Mutating a nanobody against a CggR-type DNA binding domain

The target is the CggR N-terminal DNA binding domain-containing protein from Euryarchaeota.

Target sequence: MIKGKNYKWKNSITKGIYREIEIIDRHIKVLKEIIVSEPIGIKRLSKNLGLSFYMTRYSLSVLEKKGLIKPSPSGAITTEKTKVFMQEVGEDLDKVIEEIQSIRRDLP

Starting nanobody, numbered sequentially along its chain: QVQLVESGGGLVQVGGSLRLSCVVSGSISSIDDMGWYRQAPGKRREMVADIESDDKTKYAGSVKGRFTISRDNAKKTSYLQMNNVKPEDTGVYYCRLLFWREYWGQGTQVTVSS

Predicted complex (target, then binder):
Amino acid sequence: MIKGKNYKWKNSITKGIYREIEIIDRHIKVLKEIIVSEPIGIKRLSKNLGLSFYMTRYSLSVLEKKGLIKPSPSGAITTEKTKVFMQEVGEDLDKVIEEIQSIRRDLP
Amino acid sequence: QVQLVESGGGLVQVGGSLRLSCVVSGSISSIDDMGWYRQAPGKRREMVADIESDDKTKYAGSVKGRFTISRDNAKKTSYLQMNNVKPEDTGVYYCRLLFWREYWGQGTQVTVSS
Repeated sequence: MIKGKNYKWKNSITKGIYREIEIIDRHIKVLKEIIVSEPIGIKRLSKNLGLSFYMTRYSLSVLEKKGLIKPSPSGAITTEKTKVFMQEVGEDLDKVIEEIQSIRRDLP
Repeated sequence: QVQLVESGGGLVQVGGSLRLSCVVSGSISSIDDMGWYRQAPGKRREMVADIESDDKTKYAGSVKGRFTISRDNAKKTSYLQMNNVKPEDTGVYYCRLLFWREYWGQGTQVTVSS
């Protein structure tokens, strides 16, 4: 969980970025829990992660739509795409970090 | 893939009884967390009864003592036994399953006539 939740954001542009980071973080945490605990269902995912049922349902929907998880008789399981996704998202995040650092350097 | 189909709705007289069924089809080993909800015209959908994997049950106050939820995992079916029905029990009844995600049935109409 990003600790900026109680931080008083000074404008809507930067607060918007933080909100998107929170969403990505949640999806990744849900996917990682499925990797470790598959097959697993929504009730156990919500409990294990300390997420509301609503937030867990939303992340599951996104992950299924992306083809990263699929149903099995005993719960959600990951797909062949999950391994590639985890590598690619790491690489994409590295690039995002570089761009954010560049933006910061151009400010007072 | 996983589908829920309710049946057993219809017209019932005040004080009468009705049994609703919810059959779960598709690739699923057991139905652990089932619930029944209802929606009257112009009102929000409300919980009626829930049954958990450990067979613990929960009921809305308005139906406690009159309605009973049960489950038969061999038939992948949940039941709602409605006894001593009242006009306020009129509405569309939906079953809900918590599995890898949440599933809902299409609903079955229950109409309580005086």

None of these binders was made or tested, so every structure and binding effect described here is a prediction.

Step 1 makes F99M+R101Q in the binder's CDR3, and predicted binding is weaker. In the parent sequence, F99 lies against target P73, S74 and G75 and forms a backbone hydrogen bond with target I42, which R101 only grazes. The variant cannot be placed reliably, so its contacts are unknown. Flexible methionine may cover this turn in the target less well than a flat ring, but either mutation could be responsible. Neither is kept.

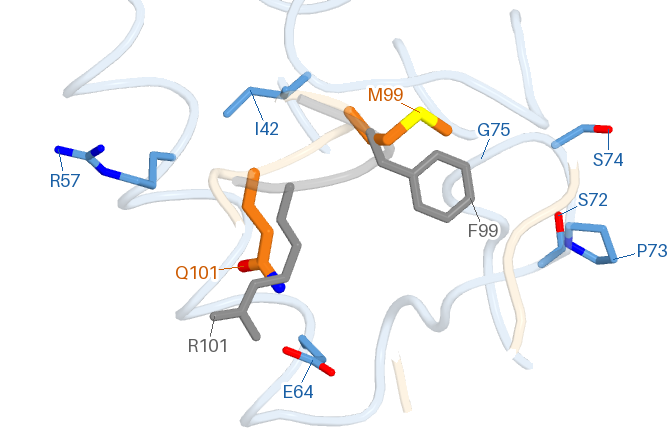
F99M+R101Q laid onto the parent's pose near target I42, P73, S74 and G75, with old side chains gray, new ones orange and target residues blue. Dashes in these pictures mark polar contacts in a single prediction; the description keeps to bonds found in a majority of the models.

With W100R+E102M in step 2, predicted affinity decreases. Binder W100 rests on target E64, P71, G75 and A76, and its backbone also bonds to target I42. Binder E102 contacts target F53 and forms a salt bridge with target R57. No dependable pose emerges, but the mutations remove both a broad aromatic surface and a complementary charge, either of which could matter. The parent sequence stays.

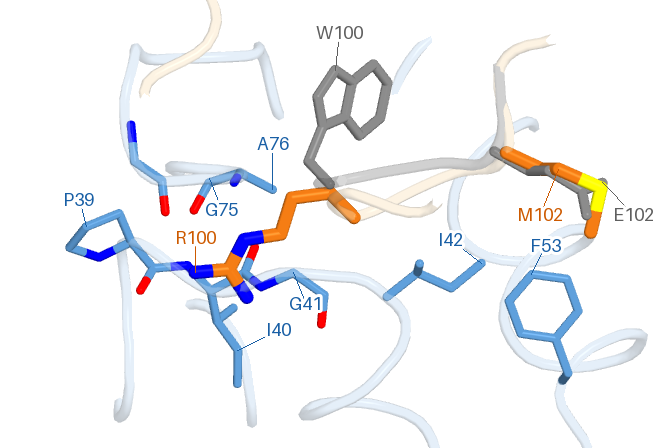
W100R+E102M laid onto the parent's pose near target I42, F53, G75 and A76.

Step 3 introduces S27N+F99H, and predicted affinity is higher. In CDR1, N27 settles against target P73, which serine hardly reached. H99 gives up the contact with target G75 but keeps the others and adds a hydrogen bond to the P73 backbone. Binder W100 also reaches target L60. Histidine is both flat and able to donate a hydrogen bond, which plausibly suits a turn with exposed backbone. Both mutations enter the parent sequence and share the credit.

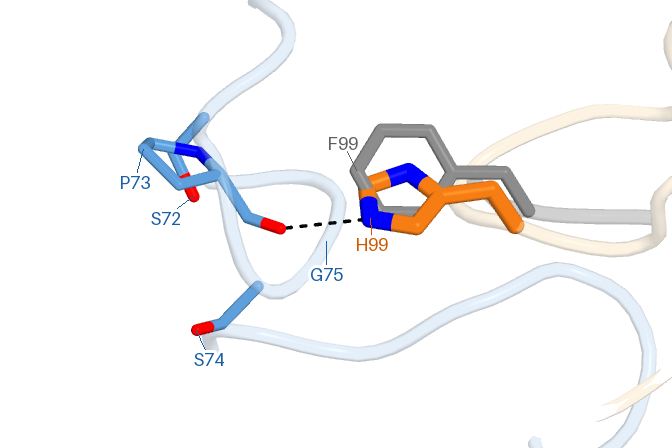
F99H beside target S72, P73, S74 and G75.

Step 4, N27W+W100S, leaves predicted binding much weaker. The model finds no clear docking position. Serine is too small to span the surface that W100 covers, from target L60 to A76, while tryptophan at binder position 27 may crowd target P73. Both mutations are dropped.

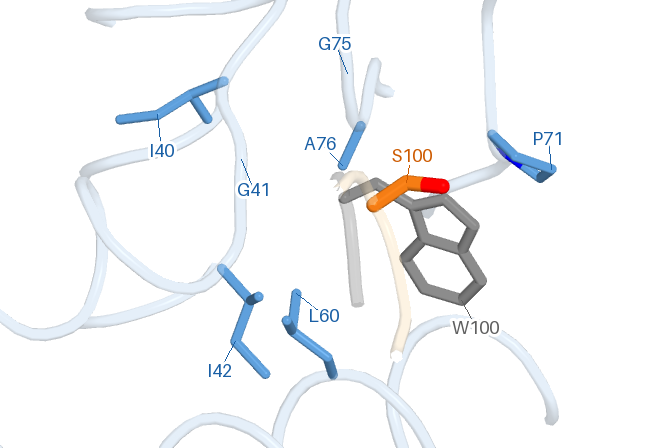
W100S near target I42, L60, P71, G75 and A76.

Predicted affinity falls sharply in step 5, with E52V+R101T. Binder E52, in CDR2, makes a salt bridge with target K43, which valine cannot do. R101 contributes little direct contact, so the missing charge is the more obvious suspect, although the variant's placement is too uncertain to check this. The parent sequence is unchanged.

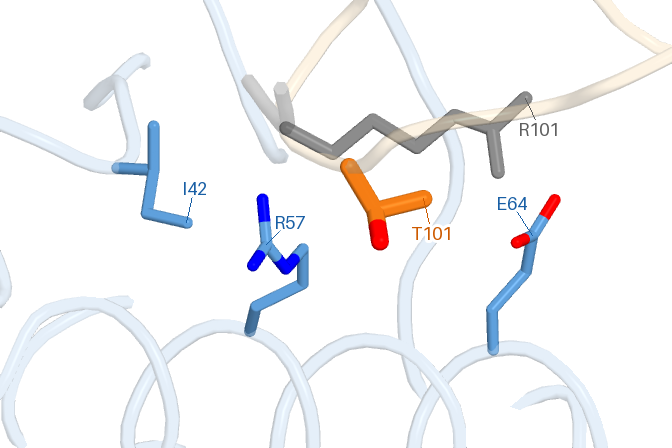
R101T near target I42, R57 and E64.

Step 6 combines N27S+K58E+H99F+R101W, and predicted binding is far weaker. The reversions at binder positions 27 and 99 undo step 3, removing the histidine that hydrogen-bonds to target P73. K58E reverses a charge with no consistent target partner, and R101W adds a bulky ring. Without a trustworthy pose these effects cannot be separated, and all are discarded.

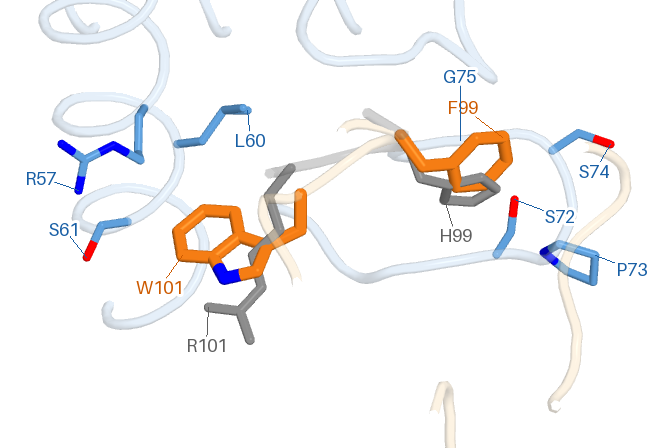
H99F+R101W near target R57, L60, P73 and S74.

For S29M+W100L, step 7, predicted affinity is much lower. Binder S29 hydrogen-bonds to the backbone of target P73, and methionine replaces its small hydroxyl-bearing side chain with a long nonpolar one. Leucine keeps position 100 hydrophobic but offers less reach than tryptophan. Either might disturb the fit, though the model leaves the complex unresolved. Neither is retained.

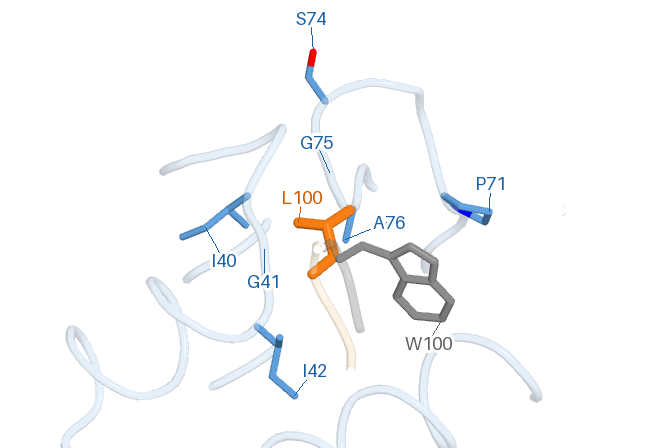
W100L laid onto the parent's pose near target I42, P71, G75 and A76.

Step 8 makes H99G+R101K, and predicted affinity increases. G99 loses histidine's contacts with target P73 and S74 but keeps the backbone bond to target I42, which K101, like arginine, merely brushes. Elsewhere, binder S30 gains a backbone bond with P73 and a contact with S74, and binder D32 meets target K43 as L98 leaves it. Removing the ring may let CDR1 move closer to the turn. Both mutations are carried forward.

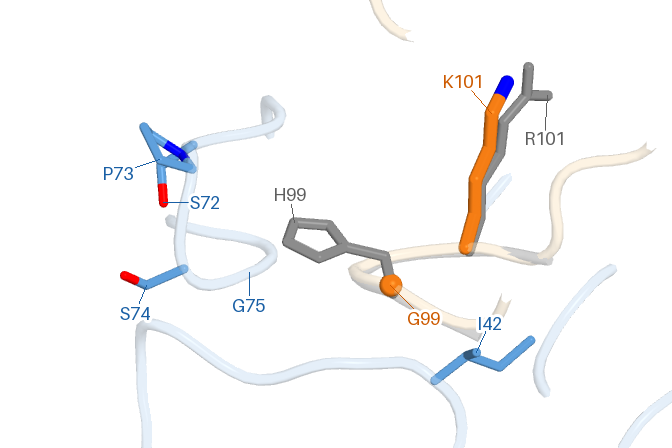
H99G+R101K near target I42, P73, S74 and G75.

G99L+K101R follows in step 9, where predicted binding is substantially weaker. The parent's G99 holds target I42 through backbone alone, and no convincing pose is found for the variant. Since arginine at 101 was tolerated earlier, suspicion falls on leucine, whose branched shape may fit the turn less well than a flat ring or no side chain. The parent sequence stands.

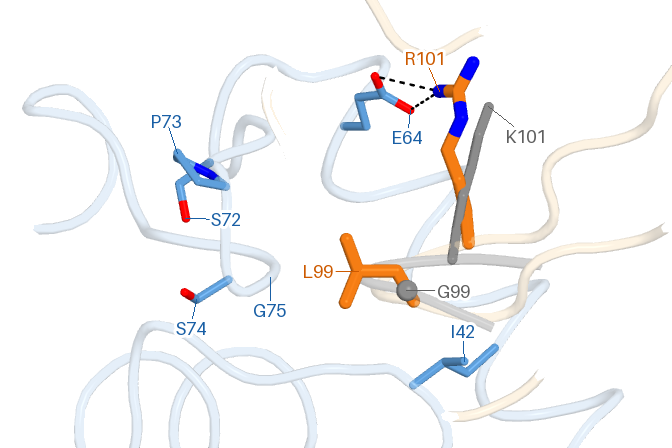
G99L+K101R near target I42, E64, P73 and S74.

In step 10, L98M+W100M brings a large decrease in predicted affinity. Binder L98 sits against the hydrophobic target residues I42 and F53, and W100 covers the neighboring patch. Methionines preserve the nonpolar character but are more flexible and differently shaped, so hydrophobicity alone may be insufficient. The variant's pose is uncertain, and it is set aside.

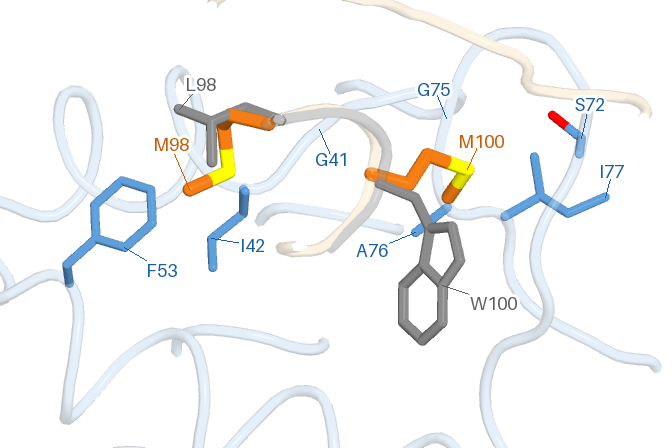
L98M+W100M laid onto the parent's pose near target I42, F53, G75 and A76.

Step 11 brings W100A+K101F, and predicted binding is stronger. A100 keeps the backbone bond to target I42 and the contacts with target P71, G75 and A76, while releasing L60 and E64. F101 takes over those residues and also lies against target I69 and P71, where lysine had only skimmed I42. The aromatic ring has effectively moved along by one position. This suggests why earlier replacements of W100 fared differently: none supplied another ring for that patch. The pair joins the parent sequence.

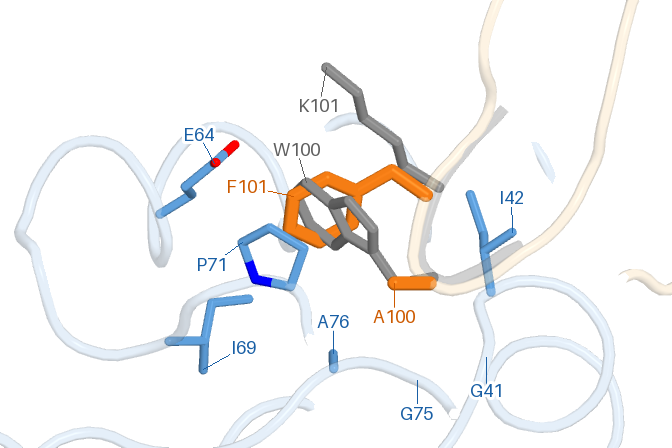
W100A+K101F near target I42, E64, I69, P71 and A76.

Predicted affinity drops steeply with D33E+L98F in step 12. Binder D33 forms a salt bridge with target K43, and glutamate keeps the charge but carries it farther out. Phenylalanine may be too bulky for leucine's place against target I42 and F53. Both ideas are tentative because the variant has no well-defined pose. D33 and L98 remain.

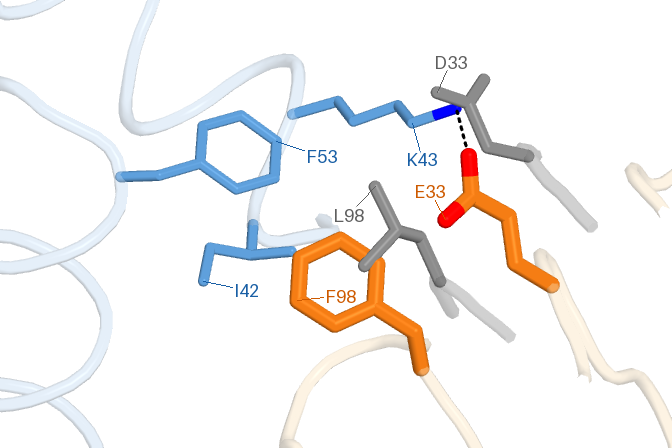
D33E+L98F near target I42, K43 and F53.

Step 13 makes I28V+S29V+D55G+G99H, and predicted affinity is higher. V29 keeps its backbone-to-backbone bond with target P73, trading serine's additional hydrogen bond for packing against P73 and S74. H99 regains its hydrogen bond and contacts at this turn, while binder S30 loses its own. Binder E102 adds packing against target R57. V28 remains peripheral and G55 has no stable contact. Closer coverage of the turn is a reasonable explanation, although no mutation is isolated. All four are adopted.

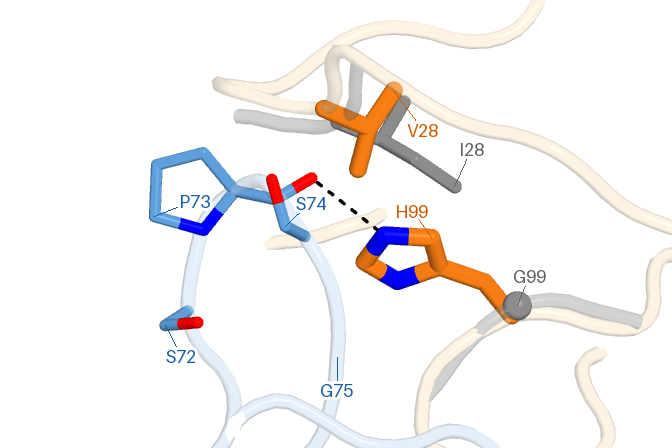
I28V+G99H beside target S72, P73, S74 and G75.

Step 14 tries S30N+F101L, and predicted binding becomes much weaker. Binder position 30 has no lasting target contact before or after. L101 still touches target L60 but loses E64, I69 and P71. The likely reading is that leucine cannot span the patch as the phenylalanine ring does. The parent keeps S30 and F101.

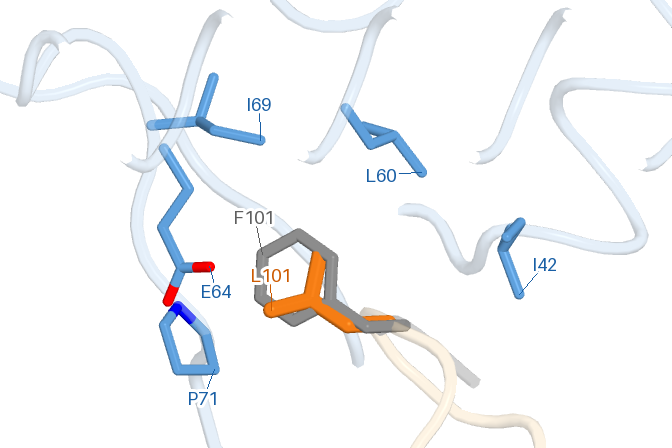
F101L near target L60, E64, I69 and P71.

With A100W+Y103H in step 15, predicted affinity is far lower. The restored W100 covers target L60, E64, I69, P71 and A76, but loses the backbone bond to I42 and the contact with G75. Binder F101 leaves E64, I69 and P71 and meets target R57 instead, while H103 loses tyrosine's faint contact with P71. The adjacent rings appear to compete for one patch and pull the loop out of register. Neither mutation is kept.

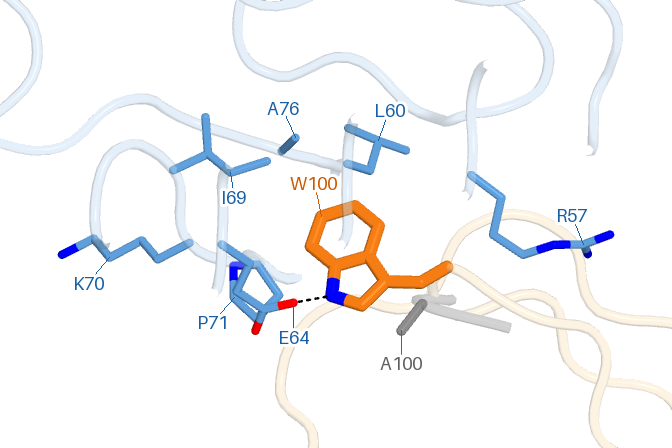
A100W near target L60, E64, I69 and P71, with the old binder laid onto the new pose.

Step 16, E102I+Y103V, produces a large fall in predicted affinity. I102 touches target I42 and R57 but loses the F53 contact and cannot form the salt bridge with R57. V103 no longer brushes target P71. Binder H99 gains a hydrogen bond to the backbone of target S72, which apparently does not compensate. The lost charge pair is a plausible cause, and the parent sequence is retained.

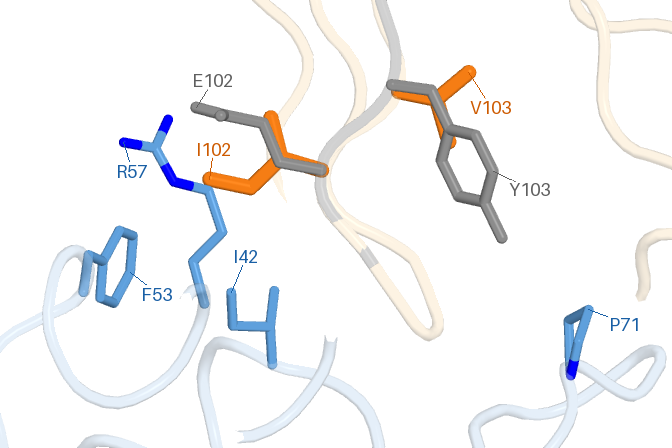
E102I+Y103V near target I42, F53, R57 and P71.

For R96Q+F101K in step 17, predicted binding is considerably weaker, and the model cannot settle on a pose. Binder R96 makes only glancing contact with target F53, whereas F101 covers target L60, E64, I69 and P71. Lysine was acceptable at 101 beside W100, but with A100 it leaves no ring for this largely nonpolar patch, which probably explains the loss. Both mutations are rejected.

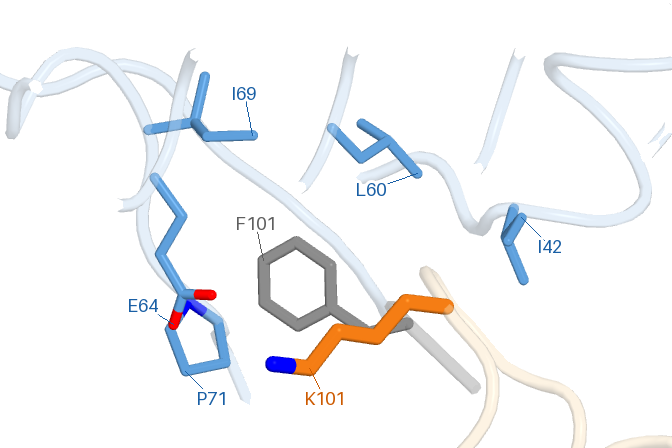
F101K laid onto the parent's pose near target L60, E64, I69 and P71.

Step 18 pairs V29T+E102I, and predicted affinity decreases greatly. T29 adds hydrogen bonds to target S74 and the P73 backbone, and binder S30 bonds to P73 again. H99 bonds to the backbone of target S72 but stops packing against P73. I102 contacts target I42, F53 and R57, yet the salt bridge is gone. As in step 16, extra hydrogen bonds do not appear to make up for that missing charge. The variant is dropped.

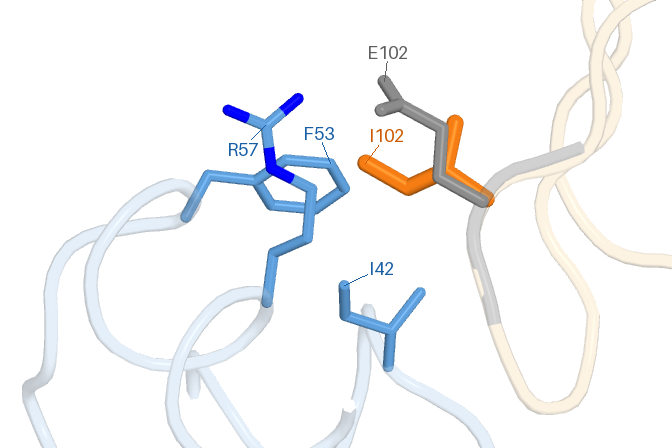
E102I near target I42, F53 and R57.

The best design overall is the parent sequence established in step 13. It differs from the start by S27N+I28V+S29V+D55G+F99H+W100A+R101F, its interface is modelled with confidence, and its predicted binding is much stronger than at the start.

Final sequence: QVQLVESGGGLVQVGGSLRLSCVVSGNVVSIDDMGWYRQAPGKRREMVADIESDGKTKYAGSVKGRFTISRDNAKKTSYLQMNNVKPEDTGVYYCRLLHAFEYWGQGTQVTVSS

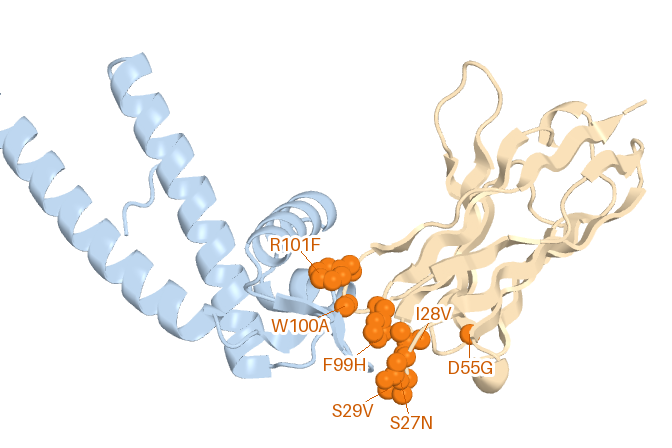
The whole final complex, with the target pale blue, the binder pale orange and side chains that differ from the start shown as orange spheres.

The predictions favor a binder whose CDR3 backbone, at positions 99 and 100, hydrogen-bonds to target I42, with L98 against target I42 and F53. They favor a single aromatic ring on the patch formed by target L60, E64, I69 and P71, best supplied by F101 beside a small A100. At the target's P73 and S74 turn, the preferred combination is binder N27, a compact V29 and H99, which offers both a flat surface and a hydrogen bond. Acidic side chains complete the interface, with binder D33 and E52 facing target K43 and binder E102 facing target R57.

The changes to avoid, according to the predictions, are leaving the nonpolar patch without a ring, crowding it with rings at both 100 and 101, and replacing E52 or E102 with hydrophobic residues. Variants with methionine or phenylalanine at 98, or methionine or leucine at 99, also have lower predicted affinity. Because every step changes several residues together, these preferences for individual positions remain inferences.